# Side-chain recognition in a minibinder against nucleoside diphosphate kinase

The target is nucleoside diphosphate kinase.

Target sequence: MNNLSIPDITLPASDHRRLERLARVGAAQGDVDAHFLLSEINRAEIVPDSAARLDSIVTMGSWVTFWINWGFPRETRQLVYPEDYASERTQIPVMSPLGAALVGLKVGSEIPFFTAGRTNVVRIESVSRGGPNDVVRALFSNQVFQGNPDDDEPGPSAA

Starting binder sequence: HKRFVSEEEKRKVANKYRELLEFFEEEYGGYLTPEQLAEFKRDVRSAIAAFEKNEIDIDEYFNQQGLIDFKGMKIVREARQQ

Computed backbone of the complex, before any changes:
């Protein structure tokens, strides 16, 4: 179902508070990715942390299975704050074009995002709160497609 | 409330979308009709111009560009699936 509209986003109150503070600091430093993140969270519907519908929403710490440009392969990674970012292979920093596009989206949503001067569309297949299966999936399933062997080596960009 | 950014920040953001336009035409232009490509290019440039003139703030700018991008990529997806 490809509607020509930007999907709504929903954030638990605690995620919204922390993300807003983080994004405002980065935006004040002139970080374009922080400006985009702030734009996304400013349009969010804020709900209580206990809201049941959050089970189908990408929240901070979620393991997200998604694909880019309606192609293969699918990827599974954990959405994390910059200070927790350690591995490109298994994690997405929220202060990145992809991370900012994902946060607050409902399963099945599609949203455009821009990286390296390139337009992409991400679609969310599933979200999970995490467990051993998600880590294994991220470490081994993400290696299915051809890529540079060292793409997953760099440490967090915010470190 | 409106979020206007510094001239330096505005230049950085606008330049990224000029690069996007060049990339999109090179990589995906073949999937669009000449009319569709012309409309896409016009819409991107119009949003950039409005942003540079402070006619729209940065939040509205990202929303407009996101919609333009969605429209362009939907055309590409449909053409590739035929």
């Amino acid at each position: 179902m490809n509607n020509l509209s930007i999907p709504d986003i929903t954030l638990p109150a605690s995620d919204h508070r922390r993300l807003e503070r983080l994004a405002r600091v980065g935006a004040a430093q002139g970080d374009v990715d922080a400006h985009f993140l702030l734009s996304e969270i400013n349009r969010a519907e804020i709900v209580p942390d206990s809201a049941a519908r959050l089970d189908s929403i990408v929240t901070m710490g979620s393991w997200v299975t998604f694909w880019i440009n309606w192609g293969f392969p699918r990827e599974t990674r954990q959405l994390v704050y910059p200070e927790d970012y350690a591995s490109e292979r298994t994690q997405i920093p929220v202060m990145s074009p992809l991370g900012a596009a994902l946060v607050g989206l409902k399963v099945g949503s599609e949203i455009p995002f821009f990286t390296a001067g390139r337009t992409n569309v991400v679609r969310i297949e599933s979200v999970s709160r995490g467990g051993p299966n998600d880590v294994v999936r991220a470490l081994f399933s993400n290696q299915v497609f051809q890529g540079n062997p060292d793409d997953d080596e760099p440490g967090p960009s915010a470190a | 409330h409106k979020r206007f950014v510094s001239e330096e920040e505005k230049r950085k953001v606008a330049n990224k979308y000029r690069e996007l336009l060049e990339f999109f035409e090179e990589e995906y232009g073949g999937y669009l009709t000449p009319e569709q490509l012309a409309e896409f290019k016009r819409d991107v440039r119009s949003a950039i111009a409005a942003f540079e003139k402070n006619e729209i703030d940065i939040d509205e700018y990202f929303n407009q560009q996101g919609l333009i991008d969605f429209k362009g990529m939907k055309i590409v997806r449909e053409a590739r699936q035929q």

All structures and binding effects described here are computed, and none has been measured.

## 1. F62M+M73F

The calculation strongly disfavors F62M+M73F. In the starting binder, both positions lie on helix 3: Phe62 rests against target His35, Phe36 and Ser39, and Met73 against target Trp70, Thr119 and Val121. The variant cannot be placed reliably on the target, and either mutation could be responsible. The starting design remains the running best.

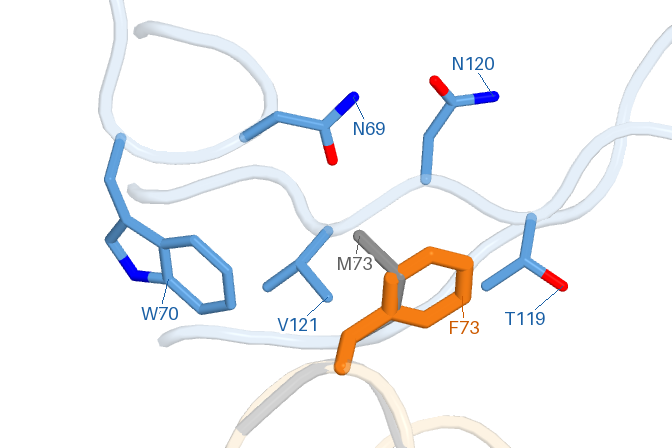
M73F, overlaid on the earlier pose near target Trp70, Thr119 and Val121, with the old side chain gray, the new one orange and target residues blue. Here and below, any dashes link polar atoms that lie close in one sampled model; the discussion ignores those that don't recur across predictions.

## 2. Y17I+F62L

Y17I+F62L comes out far behind in the prediction and is dropped. Smaller aliphatic groups replace two binder rings: Tyr17 on helix 1, which meets target Phe114, and Phe62. Lost aromatic packing is a plausible cause, but no dependable bound structure is available to show it.

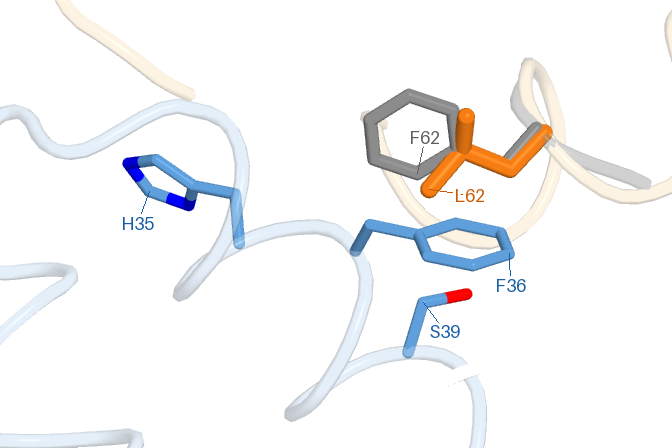
F62L, superimposed on the earlier pose beside target His35, Phe36 and Ser39.

## 3. Y28Q+F62V

For Y28Q+F62V, the predicted effect is strongly negative. Binder Tyr28, on helix 1, only grazes target Thr119, whereas Phe62 covers a patch of target helix that a short valine would struggle to reach. The variant's binding mode is uncertain. Suspicion falls on position 62, although it has not been mutated alone.

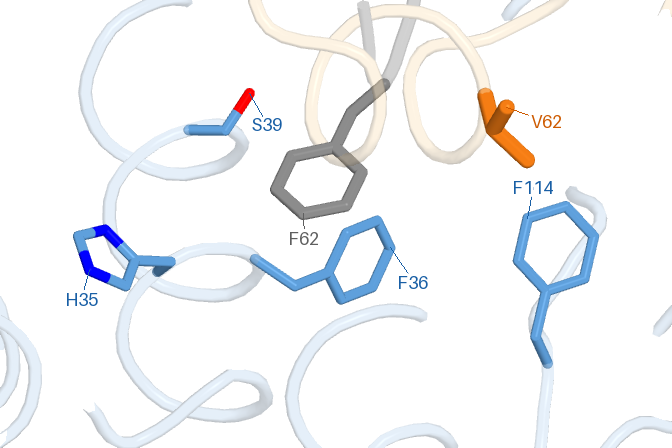
F62V, laid onto the earlier pose with target His35, Phe36, Ser39 and Phe114.

## 4. R77E

R77E is strongly favored by the calculation and becomes the running best. On binder helix 3, Arg77 hydrogen-bonds to target Asn2, lies against Trp70 and forms a salt bridge with Glu110. Glu77 keeps the Trp70 packing and adds a hydrogen bond to it, but brings a negative charge close to Glu110.

That local exchange looks unpromising, so the benefit may arise elsewhere. Binder Lys74 now pairs with target Glu110, binder Glu27 pairs with target Arg118, and binder Lys16 reaches target Phe114. These gains apparently outweigh some lost packing by binder Glu9, Phe23 and Asp69.

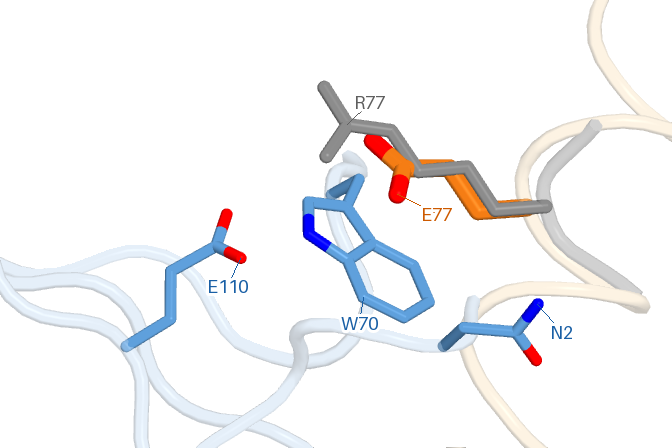
R77E with target Asn2, Trp70 and Glu110.

## 5. E9I+E77H

The E9I+E77H variant is predicted to bind much more weakly than the running best. Binder Glu9, on helix 1, touches target Gly30 and hydrogen-bonds to His35, a bond that isoleucine cannot make. The second mutation removes the newly acquired Glu77. Without a trustworthy pose the new contacts are unknown, and both glutamates stay.

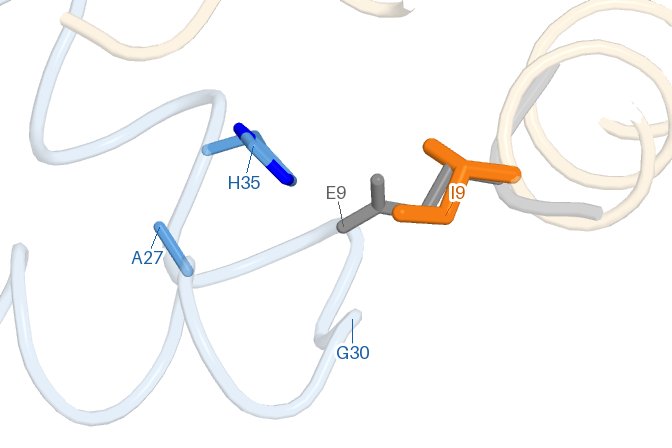
E9I, overlaid on the earlier pose near target Ala27, Gly30 and His35.

## 6. E19R+N63Y

E19R+N63Y is expected to hurt considerably and is set aside. Binder Glu19 on helix 1 only brushes target Gly117, as binder Asn63 on helix 3 does target Ile6. The charge reversal or the bulky ring could be at fault, but the variant has no reliable placement, and these faint contacts do not explain the result.

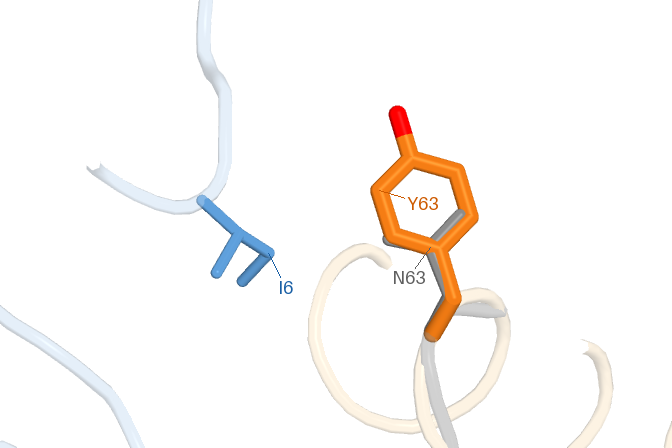
N63Y, superimposed on the earlier pose beside target Ile6.

## 7. R80K

R80K comes out about level in the prediction, leaving the running best unchanged. Binder Arg80, on helix 3, scarcely reaches target Asn69, and lysine finds no lasting partner. A neutral outcome is reasonable for a mutation that preserves charge at the edge of the interface.

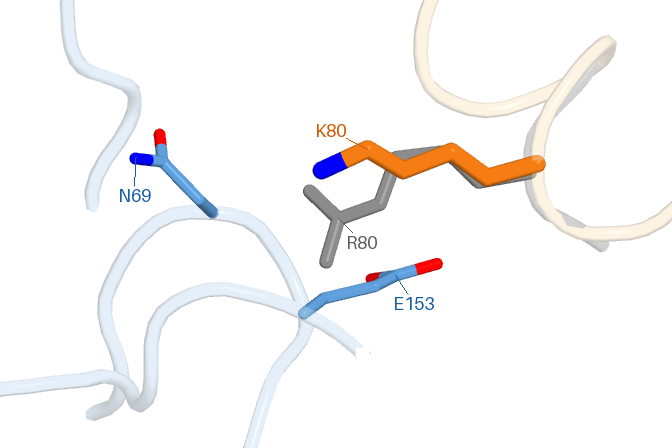
R80K with target Asn69 and Glu153.

## 8. F62L+K71R

F62L+K71R is heavily disfavored by the calculation. At binder position 71, on helix 3, arginine lies against target Leu4 just as lysine does. Leu62, however, only skims target His35 and Phe36, where phenylalanine packs. Binder Arg3 also loses its bond to the target His35 backbone, and binder Asp69 replaces Lys16 against target Phe114. Looser packing at position 62 seems the likelier cause, although K71R may contribute.

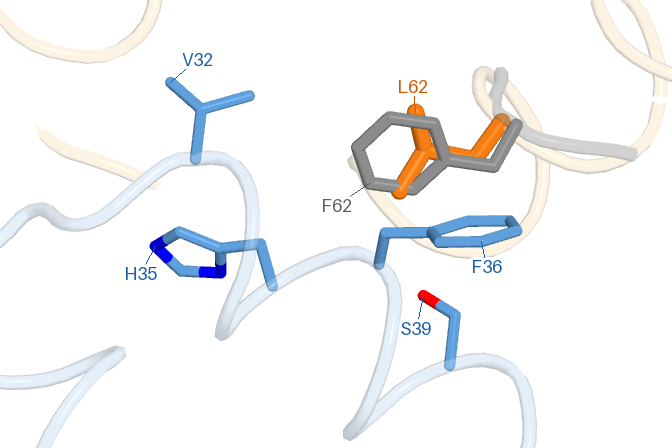
F62L with target Val32, His35, Phe36 and Ser39.

## 9. D59E+K74M

The prediction puts D59E+K74M far behind the running best. On helix 3, binder Asp59 hydrogen-bonds to target Ser39, while binder Lys74 lies along target Leu4 and pairs with Glu110. Methionine could preserve the nonpolar contact but not the salt bridge. That loss may matter, though the paired mutations and an unresolved pose leave the cause open.

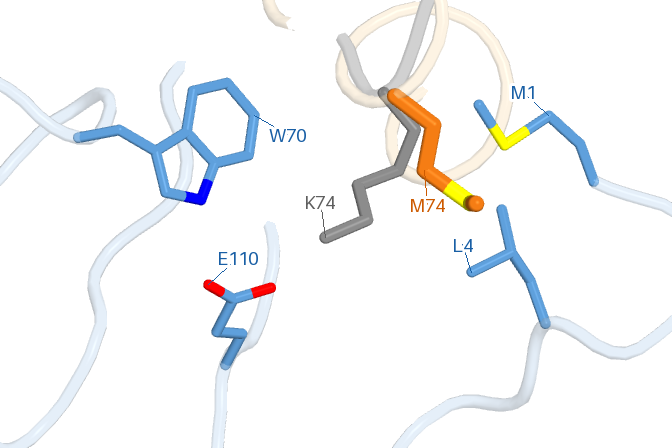
K74M, laid onto the earlier pose with target Met1, Leu4, Trp70 and Glu110.

## 10. E9V+D69F

The predicted effect of E9V+D69F is positive, and both mutations enter the running best. Binder Val9 gives up the hydrogen bond to target His35 but packs against both His35 and Gly30. On helix 3, binder Phe69 retains the aspartate's contact with target Thr119 and adds Phe114.

Elsewhere, binder Leu20 gains target Gly117 and Arg118, and binder Phe62 regains target Ser39, while binder Lys16 loses target Asp33 and Phe114. Better nonpolar coverage of the target's rings probably helps, but the credit belongs to the pair.

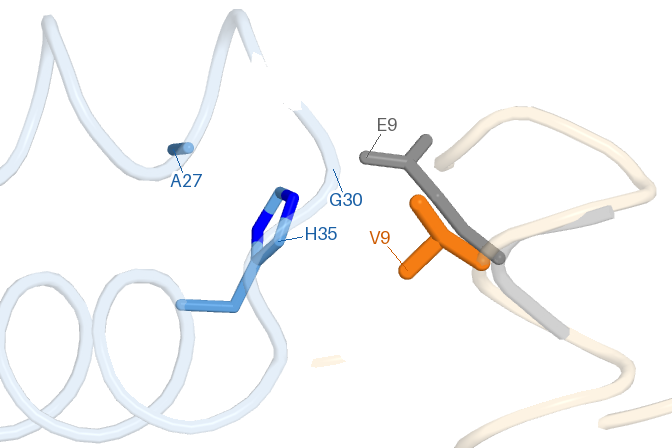
E9V with target Ala27, Gly30 and His35.

## 11. F62W

With F62W alone, the design is predicted to bind far more weakly, so Phe62 stays. Tryptophan still meets target Phe36 and Ser39, and even hydrogen-bonds to the serine, but it no longer packs against His35. Binder Lys74 also loses target Met1, and new contacts from binder Arg3 and Val5 do not compensate. The site appears to select for the shape of phenylalanine, which a larger aromatic ring does not reproduce.

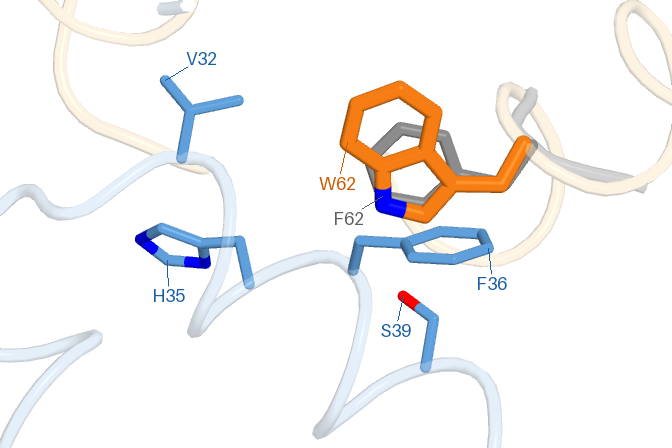
F62W with target Val32, His35, Phe36 and Ser39.

## 12. R3Q+D59A

R3Q+D59A is expected to hurt and is not kept. From a binder loop, Arg3 hydrogen-bonds to the backbone and side chain of target His35 and leans on Leu38, whereas glutamine makes only glancing contacts. Binder Ala59 cannot hydrogen-bond to target Ser39 as aspartate does. Both mutations remove polar links to the same target helix, which probably accounts for the decline.

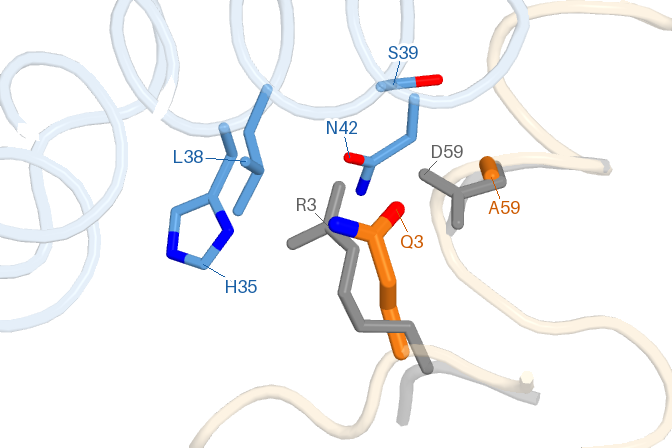
R3Q+D59A with target His35, Leu38, Ser39 and Asn42.

## 13. D59E+N63G

The predicted effect of D59E+N63G is roughly neutral, and the running best stands. Binder Glu59 still touches target Ser39 but moves its hydrogen bond to Asn42, while binder Gly63 gives up only a marginal contact with target Ile6. Unless the two effects cancel, either acid serves at position 59. This points tentatively to K74M as the liability in variant 9.

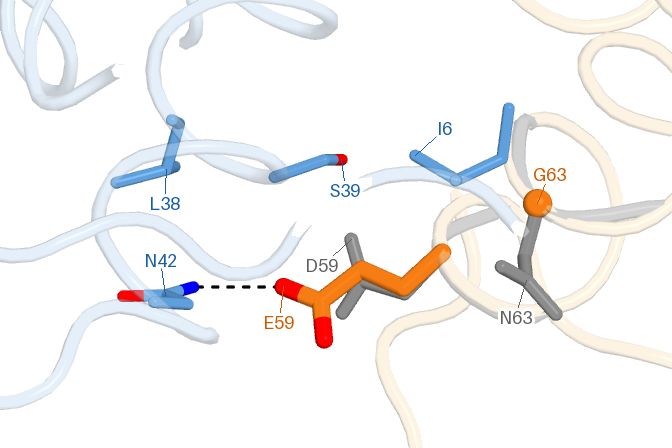
D59E+N63G with target Ile6, Leu38, Ser39 and Asn42.

## 14. E77R

The reversion E77R comes out far behind in the prediction. Either side chain packs against target Trp70, and arginine also restores its salt bridge with Glu110. Yet binder Lys74 loses both target Glu110 and Met1, and binder Phe70 loses target Val121. Together with variant 4, this suggests that Arg77 competes with Lys74 for the same acid, and that the interface fits better when Lys74 has it. Glu77 is retained.

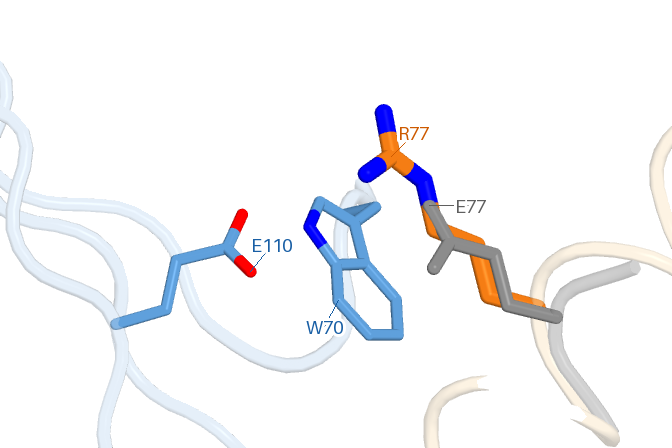
E77R with target Trp70 and Glu110.

## 15. R3M

R3M is disfavored by the calculation. Methionine is long and flexible but lacks arginine's hydrogen-bond donors, and it holds neither target His35 nor Leu38. A recovered salt bridge between binder Lys16 and target Asp33 does not make up the difference. This single mutation supports a role for Arg3 itself, which stays.

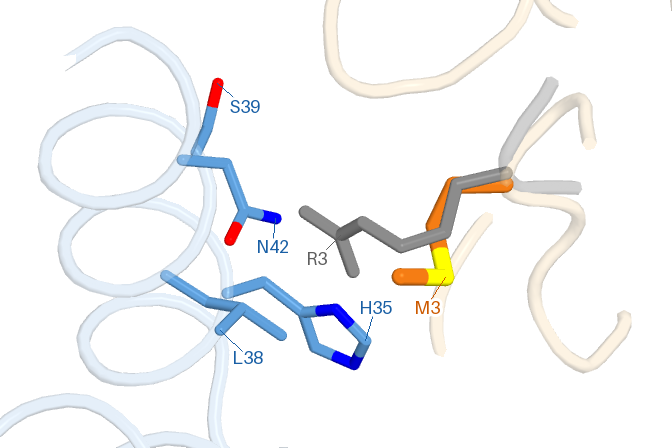
R3M with target His35, Leu38, Ser39 and Asn42.

## 16. D59I+L67E

Much weaker binding is predicted for D59I+L67E. Isoleucine cannot supply the hydrogen bond to target Ser39, and glutamate puts a charge where binder Leu67, on helix 3, nestles against target Leu4 and Ser5. Burying an unpaired carboxylate is usually costly, but no convincing complex emerges to test that explanation. Neither mutation is kept.

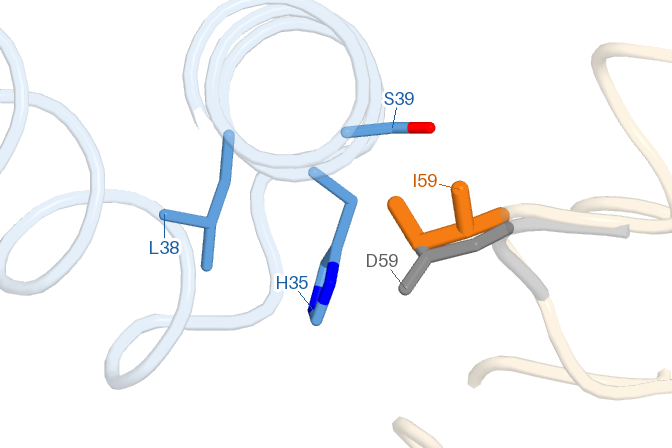
D59I, overlaid on the earlier pose near target His35, Leu38 and Ser39.

## 17. F62L+E78R

F62L+E78R has a negative predicted effect and is discarded. Binder Leu62 keeps its packing against target Phe36 but not against His35 or Ser39. Further along helix 3, binder Glu78 hardly meets target Met1, and arginine makes no persistent contact. Incomplete coverage at position 62 is again the more plausible cause.

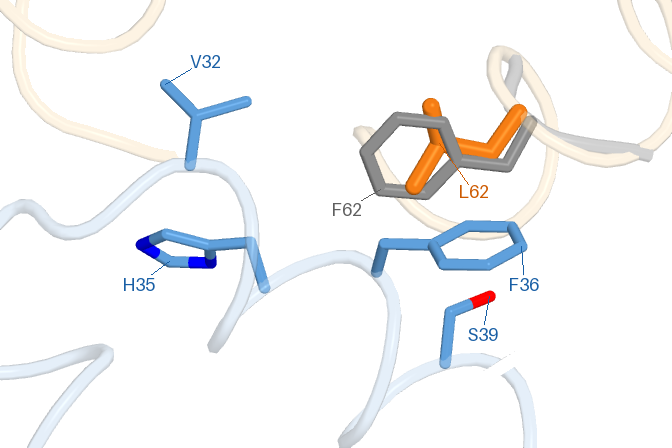
F62L with target Val32, His35, Phe36 and Ser39.

## 18. F23G+N63L

F23G+N63L comes out ahead in the prediction and becomes the running best. Where asparagine only approaches target Ile6, binder Leu63 packs against both Ile6 and Arg43. On helix 1, binder Gly23 surrenders most of phenylalanine's contact with target Gly117.

Binder Arg3 also gains a hydrogen bond to target Ser39, binder Lys16 pairs with target Asp33, and binder Glu27 settles against target Arg118. Leucine's nonpolar fit is an attractive explanation, but removing the ring at position 23 may also let helix 1 adjust.

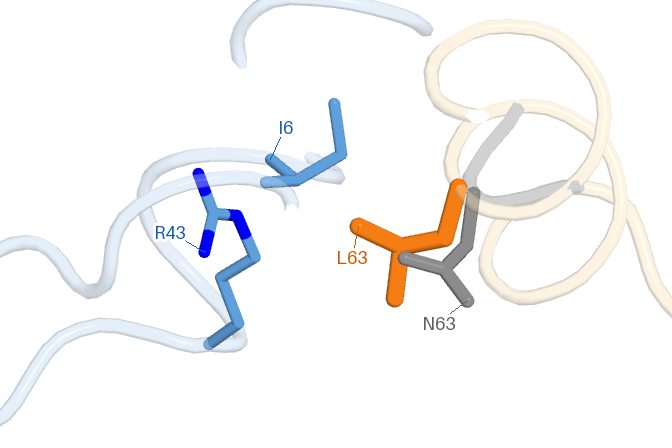
N63L with target Ile6 and Arg43.

## The resulting design and what the target favors

The overall best is variant 18, which carries E9V+F23G+N63L+D69F+R77E. It is strongly favored over the start by the calculation, and its interface is modelled with confidence.

Final binder sequence: HKRFVSEEVKRKVANKYRELLEGFEEEYGGYLTPEQLAEFKRDVRSAIAAFEKNEIDIDEYFLQQGLIFFKGMKIVEEARQQ

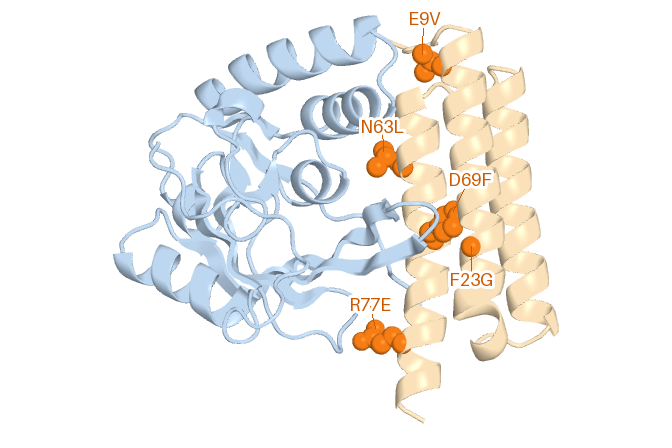
The whole final complex, with the target pale blue, the binder pale orange and the side chains that differ from the start as orange spheres.

Along the target helix bearing His35, Phe36 and Ser39, the predictions favor phenylalanine at binder position 62, supported by a hydrogen-bonding arginine at 3. Either acid appears acceptable at 59. Near target Trp70 and Glu110, they favor glutamate at binder position 77, apparently leaving Lys74 to form the salt bridge. Single mutations support the choices at 3, 62 and 77.

Evidence for the surrounding nonpolar surface comes from paired mutations. The predictions favor binder Val9 together with Phe69, covering target His35 and Phe114 respectively, and binder Leu63 against target Ile6 when accompanied by F23G. Binder Tyr17, Leu67 and Met73 also pack in the modelled interface, though their separate contributions are untested.

The predictions argue against either a larger ring or an aliphatic side chain at binder position 62, against removing Arg3, and against arginine at 77 despite its salt bridge. Less certainly, they discourage placing a charge at 67 or removing the one at 74.